A methionine midway along a target helix is the landmark of this site, with leucines and another methionine nearby and serines and arginines around the rim. The target is a Roadblock/LAMTOR2 domain-containing protein from Nitrososphaera, and the binder is a helical minibinder of 64 residues. All structures and binding outcomes here were computed, and none came from an experiment.

Target sequence: MPSTVDDFCQRILEIDRGIRFAGIASSSGRLIGFAYRKGLKPLLTKEESETAVLQSLMRMNMRATLEPKLGRTIYAYTLYGKVKRATIPIRESSRITHIFMISFDLGIKHEPIIRDRIIPRLDELFS

Starting binder: MTPFEQFMNGFVALLYSVKRAGDPPAEVERRLRAFFAESERRLGLELAPLYAFFAEMVKDFLNA

The binder met the target through its first and third helices. Each variant was built on, and compared with, the working design, meaning the best one up to that point. Substitutions always refer to the binder.

The first variant combined p.Phe54Leu and p.Asp60Asn in helix 3. Phe54 had rested on target Met58 and Met62, while Asp60 hydrogen-bonded to target Ser27 and formed a salt bridge with Arg95. The pair came out behind in the prediction. Leucine reached only Met58, asparagine lay against target Ser28 without either polar interaction, and binder Phe53 lost touch with target Ala64. Reduced nonpolar coverage, the missing charge, or both could explain it.

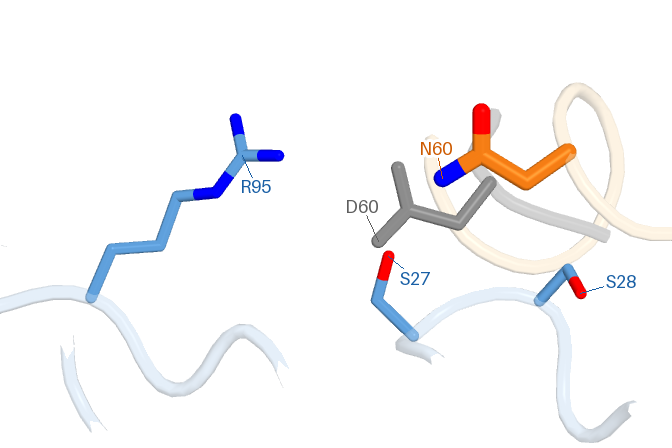
The p.Asp60Asn substitution beside target Ser27, Ser28 and Arg95, with the old side chain gray, the new one orange and target residues blue. The close-ups each come from a single predicted structure, whose polar contacts are dashed; the description keeps to bonds found in a majority of the models.

Next, p.Asn9Arg replaced a helix 1 residue that hydrogen-bonded to target Gln55, and p.Phe53Tyr added a hydroxyl to a helix 3 ring lying on target Asn61, Ala64 and Thr65. This was predicted to impair binding severely. The binder could not be placed reliably, so the cause is open, though both new side chains need more room.

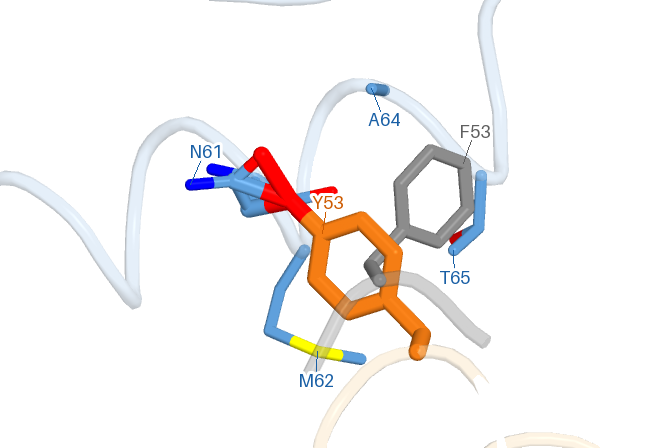
Binder p.Phe53Tyr with target Asn61, Met62, Ala64 and Thr65.

On its own, p.Glu56Lys reversed the charge of a helix 3 residue that had formed a salt bridge with target Arg95. It was computed to be unfavorable, and no dependable bound arrangement emerged. Exchanging an attraction for a positive charge near arginine is a plausible cost.

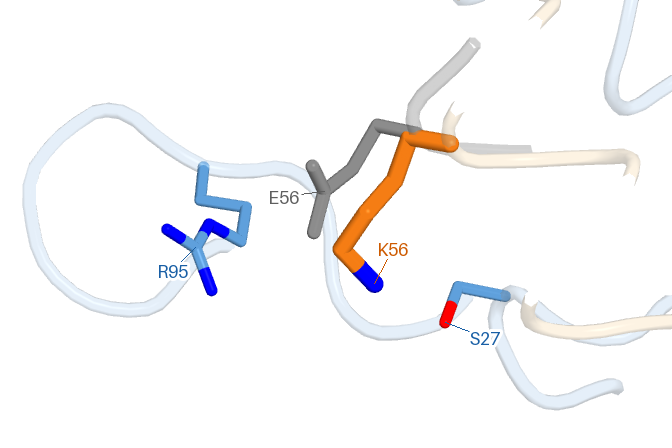
Binder p.Glu56Lys near target Ser27 and Arg95.

Toward the end of helix 3, p.Phe61Arg replaced a ring that sat against target Leu54. Affinity was expected to fall sharply. The modelled complex was too uncertain to read, but a charged group would probably make a poor partner for leucine, since burying it costs favorable contact with water.

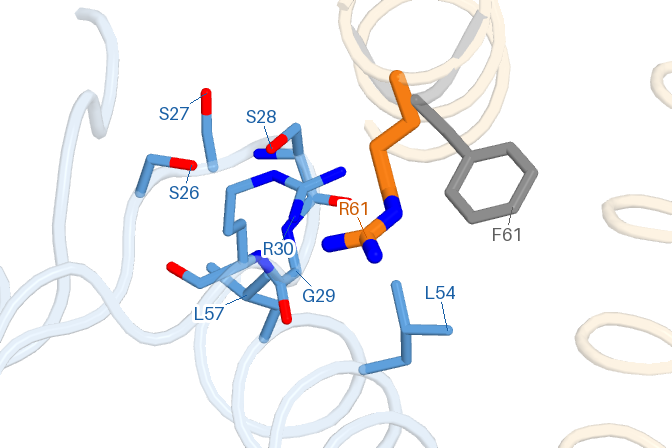
The p.Phe61Arg variant laid onto the earlier design's pose, with target Ser26 through Arg30, Leu54 and Leu57.

Another variant joined p.Leu15Phe to p.Ala64Gln. Leu15 in helix 1 also touched target Leu54, whereas the binder's terminal Ala64 only grazed target Ser28. The combination was predicted to be harmful. With no trustworthy placement, crowding by the rigid ring is just one possibility, and the glutamine may have contributed.

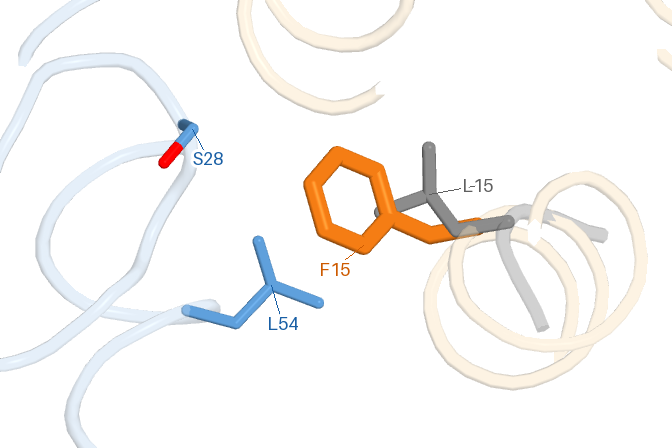
Binder p.Leu15Phe with target Ser28 and Leu54.

Within helix 3, p.Phe53Asp came with p.Met57Ile. Phe53 had covered target Asn61, Ala64 and Thr65, and Met57 had nestled among target Leu57, Met58 and Asn61. This variant came out far behind in the prediction, and its contacts could not be assigned. Branched isoleucine may fit poorly where flexible methionine lay, and aspartate is a weak helix former, but their effects were not separated.

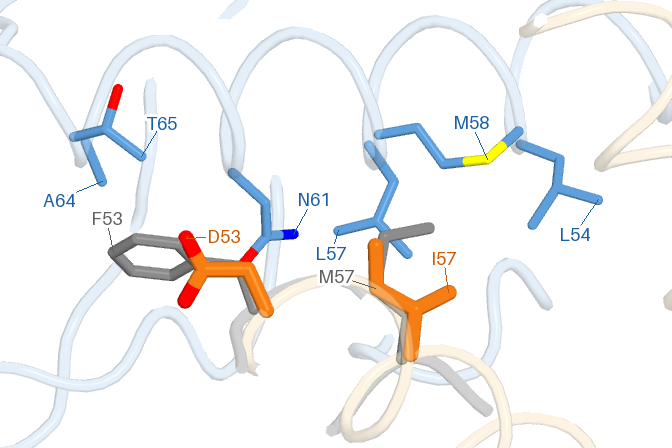
Binder p.Met57Ile and p.Phe53Asp facing target Leu54, Leu57, Met58, Asn61, Ala64 and Thr65.

The pairing of p.Val12Ile and p.Glu56Arg enlarged a helix 1 residue touching target Thr51 and Leu54, and replaced the glutamate paired with target Arg95. It was predicted to be harmless, with no real gain, so the working design stayed as it was. Ile12 spanned target Leu54, Gln55 and Met58, Arg56 lay against Arg95 despite their like charges, and binder Asn9 lost its hydrogen bond to Gln55. Better packing may have offset the polar penalties.

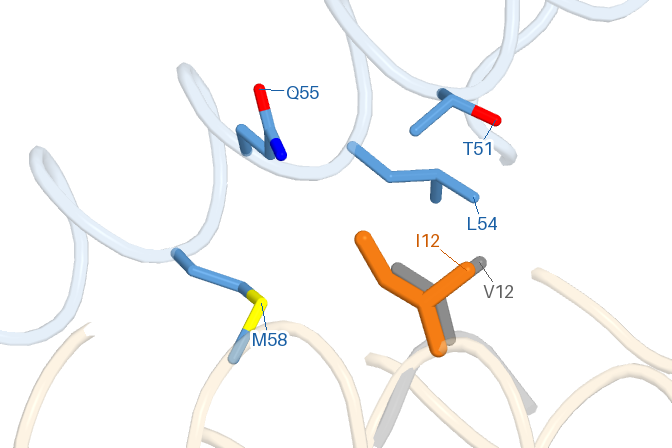
Binder p.Val12Ile among target Thr51, Leu54, Gln55 and Met58.

The same valine, beside target Thr51 and Leu54, was changed by p.Val12Leu, while p.Phe54Trp enlarged the ring on target Met58 and Met62. Together they were computed to be strongly unfavorable. No clear binding geometry remained. Tryptophan may have been too large for its space, or leucine the wrong shape.

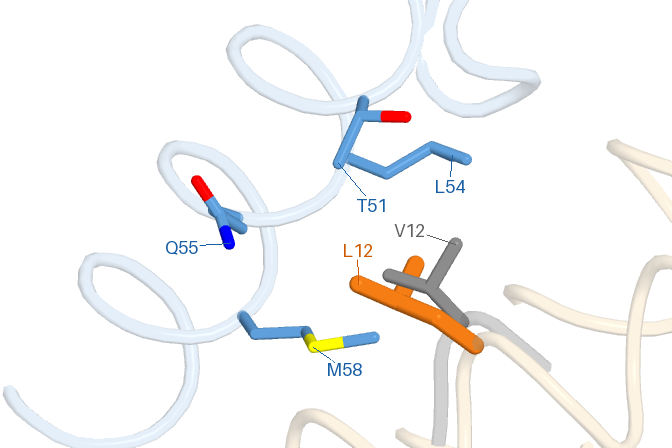
Binder p.Val12Leu with target Thr51, Leu54, Gln55 and Met58.

With p.Val12Tyr and p.Glu56Tyr, aromatic rings replaced the valine on target Thr51 and Leu54 and the glutamate at target Arg95. The variant was expected to reduce affinity greatly. Its position on the target was unresolved, although tyrosine could well overfill a space that accommodated valine or isoleucine.

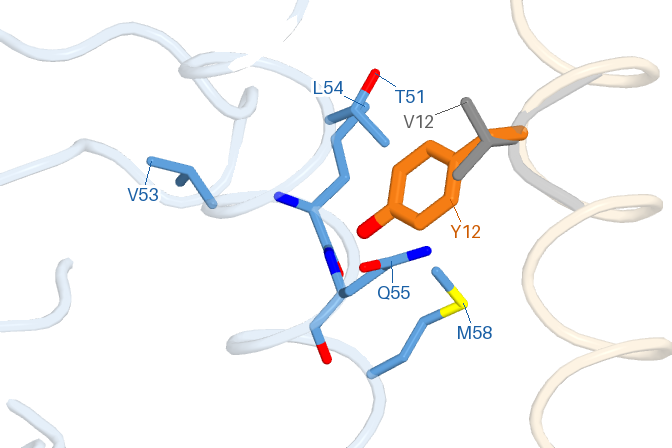
The p.Val12Tyr variant superimposed on the earlier design's pose, with target Thr51, Val53, Leu54, Gln55 and Met58.

Then p.Asn9Arg was paired with p.Glu56Asp, altering the hydrogen-bond partner of target Gln55 and shortening the acid at target Arg95. The prediction put this variant behind, without a reliable complex to inspect. Both variants containing Arg9 had now fared poorly, which casts suspicion on it, but neither tested it alone.

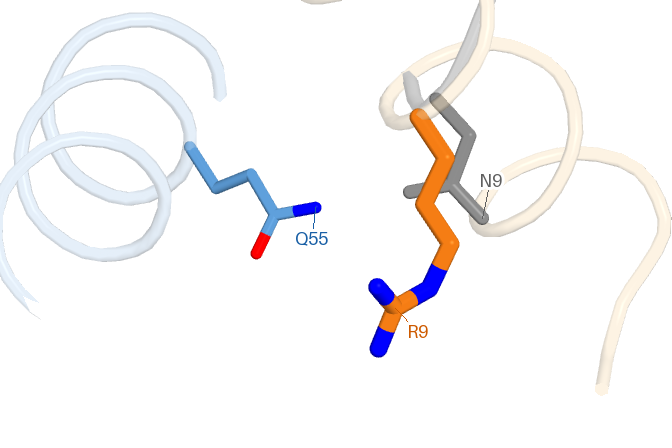
Binder p.Asn9Arg beside target Gln55.

Acids were introduced by p.Met8Glu and p.Ala64Asp. Met8 in helix 1 had lain across target Met58 and Arg59, and binder Ala64 had only brushed target Ser28. The pair was predicted to improve binding and became the working design. Glu8 retained those neighbors, reached target Met62 and formed a salt bridge with Arg59. Asp64 hydrogen-bonded to Ser28 and paired with target Arg30, although binder Tyr16 lost its hydrogen bond to target Glu50. Matching the rim arginines with negative charges probably helped, but each acid's share is unknown.

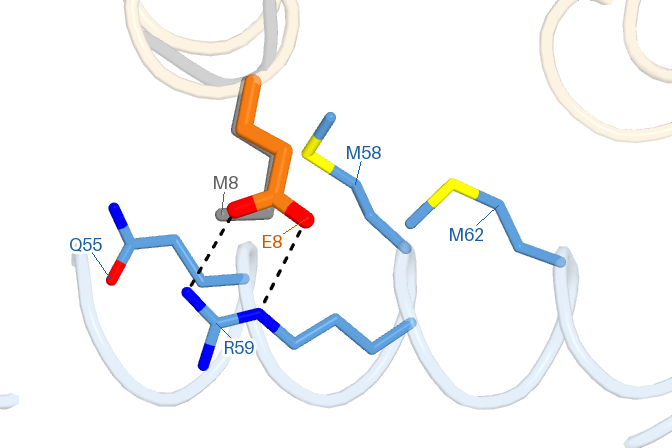
Binder p.Met8Glu among target Gln55, Met58, Arg59 and Met62.

On that background, p.Glu8Tyr replaced the new partner of target Arg59, and p.Phe54Leu shrank the side chain on target Met58 and Met62. The computed effect was very unfavorable, and the binder had no well-defined placement. Tyrosine cannot supply the salt bridge, and leucine had earlier fallen short of Met62, so both may have cost something.

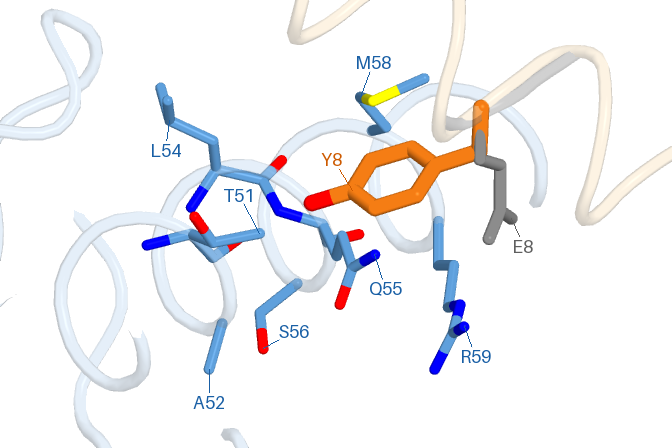
The p.Glu8Tyr variant overlaid on the earlier design's pose, with target residues including Gln55, Met58 and Arg59.

The single substitution p.Glu56Gln neutralized a glutamate that by now made only marginal contact with target Arg95. It came out ahead in the prediction and was carried forward. Gln56 settled against Arg95. A negative charge was apparently dispensable here in this background, perhaps because binder Asp60 already paired with that arginine.

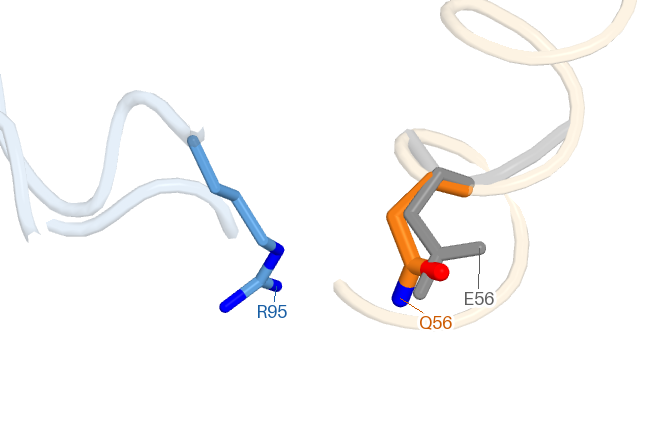
Binder p.Glu56Gln next to target Arg95.

A similar exchange, p.Glu8Gln, accompanied p.Arg41Lys. Glu8 had contacted target Met58 and bridged to Arg59, while Arg41 in helix 2 had no consistent target contact. This variant was predicted to impair binding. Gln8 kept only Met58, and Lys41 stayed out of the interface. The lost salt bridge is the likeliest explanation, though an indirect effect of the lysine cannot be excluded.

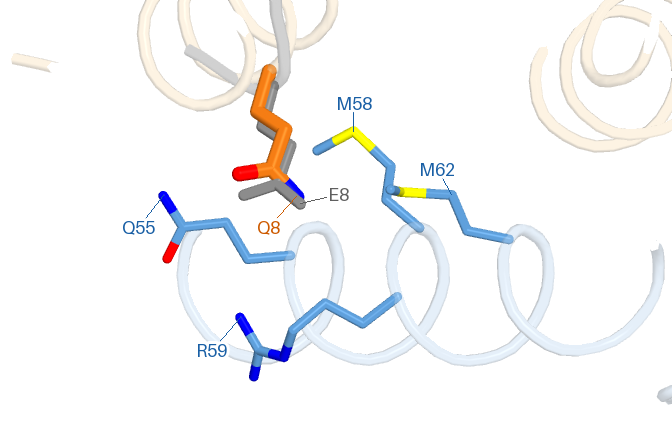
Binder p.Glu8Gln with target Gln55, Met58, Arg59 and Met62.

In p.Asp60His, a ring replaced the aspartate that touched target Ser27 and Ser28, hydrogen-bonded to the former and paired with Arg95. A large drop in affinity was expected from this change alone. The new contacts were uncertain, but bulkier, mostly neutral histidine would be unlikely to satisfy the serine and arginine together as a small carboxylate did.

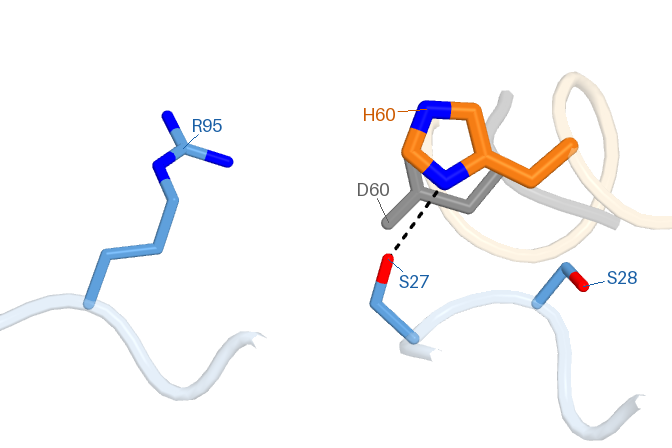
Binder p.Asp60His beside target Ser27, Ser28 and Arg95.

Along helix 3, p.Pro49Leu changed a residue that skimmed target Thr65, and p.Gln56Tyr changed the one resting on target Arg95. The pair fell behind in the prediction. Leu49 still hardly reached Thr65, while Tyr56 lay against Arg95 and added a hydrogen bond to it. These contacts do not explain the setback.

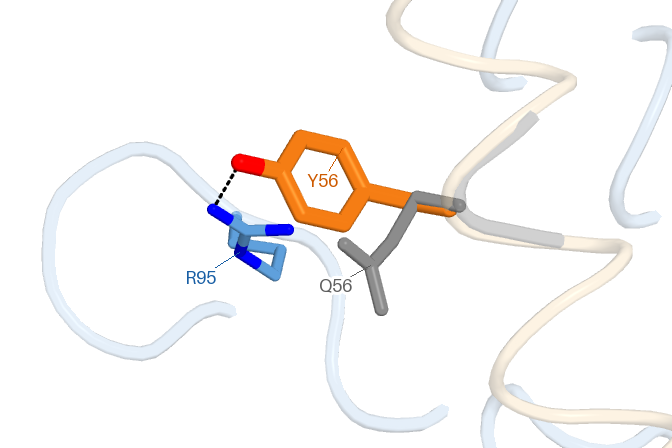
Binder p.Gln56Tyr with target Arg95.

Aromatic rings were removed by p.Phe4Met and p.Phe53Gly. Phe4 in helix 1 had touched target Met62, and Phe53 had covered target Asn61, Ala64 and Thr65. The result was computed to be favorable, and both entered the working design. Met4 stayed on Met62, Gly53 scarcely met Asn61, and binder Met57 gained contact with that asparagine. Losing bulk may have let the helices settle differently, but neither substitution can be credited alone.

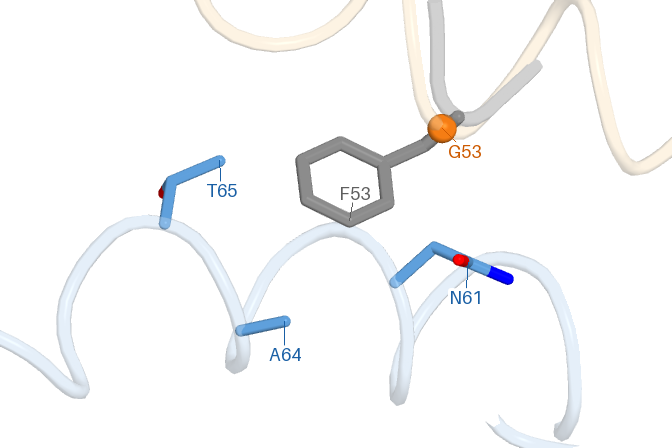
Binder p.Phe53Gly opposite target Asn61, Ala64 and Thr65.

Then p.Val12Ile was combined with p.Pro49Tyr. At this stage Val12 touched target Leu54, and Pro49 made only glancing contact with target Thr65. The variant was expected to enhance affinity and was kept. Ile12 again spanned target Leu54, Gln55 and Met58, and Tyr49 leaned on Thr65. Binder Tyr16 gained a hydrogen bond to target Thr51, and binder Met57 shifted from target Asn61 to Leu54. Meanwhile, binder Phe7 and Gln56 parted from target Met62 and Arg95, respectively. Fuller packing along the target helix plausibly outweighed those losses.

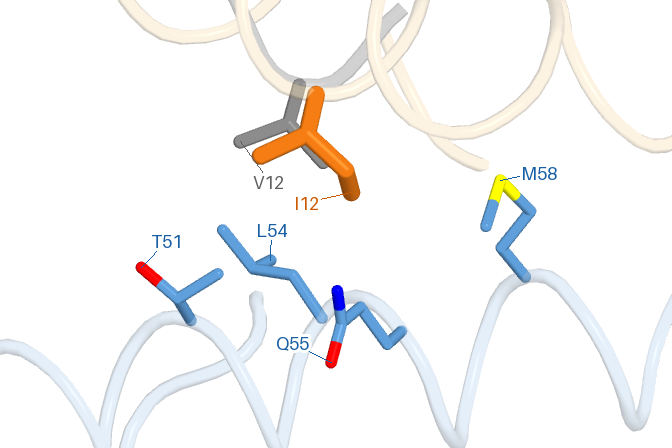
Binder p.Val12Ile against target Thr51, Leu54, Gln55 and Met58.

That variant was the best overall, far ahead of the start in the prediction and with a confidently modelled interface. It carried p.Phe4Met, p.Met8Glu, p.Val12Ile, p.Pro49Tyr, p.Phe53Gly, p.Glu56Gln and p.Ala64Asp.

Final binder: MTPMEQFENGFIALLYSVKRAGDPPAEVERRLRAFFAESERRLGLELAYLYAGFAQMVKDFLND

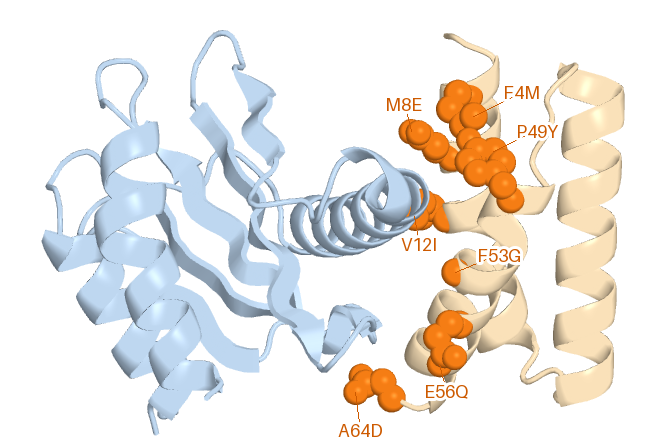
The whole final complex, with the target pale blue, the binder pale orange and side chains that differ from the start as orange spheres.

For this target, the predictions favor a closely fitted nonpolar face over its Leu54, Leu57, Met58 and Met62. The binder supplied that face with Met4, Phe11, Ile12, Leu15 and Tyr16 from helix 1, and Leu50, Phe54, Met57 and Phe61 from helix 3, while its Tyr49 extended the coverage to target Thr65. Around the rim they favor acids in specific places: binder Glu8 at target Arg59, binder Asp60 at target Ser27 and Arg95, and binder Asp64 at target Ser28 and Arg30. Once those acids were present, neutral glutamine was preferred to glutamate at binder position 56, and position 53 did not need a ring.

The clearest things to avoid in the binder, each predicted to be harmful alone, are arginine at 61, histidine at 60 and lysine at 56. Less directly, the paired variants argue against removing the charge at 8, replacing phenylalanine at 54 with leucine or tryptophan, and putting arginine at 9 or leucine or tyrosine at 12.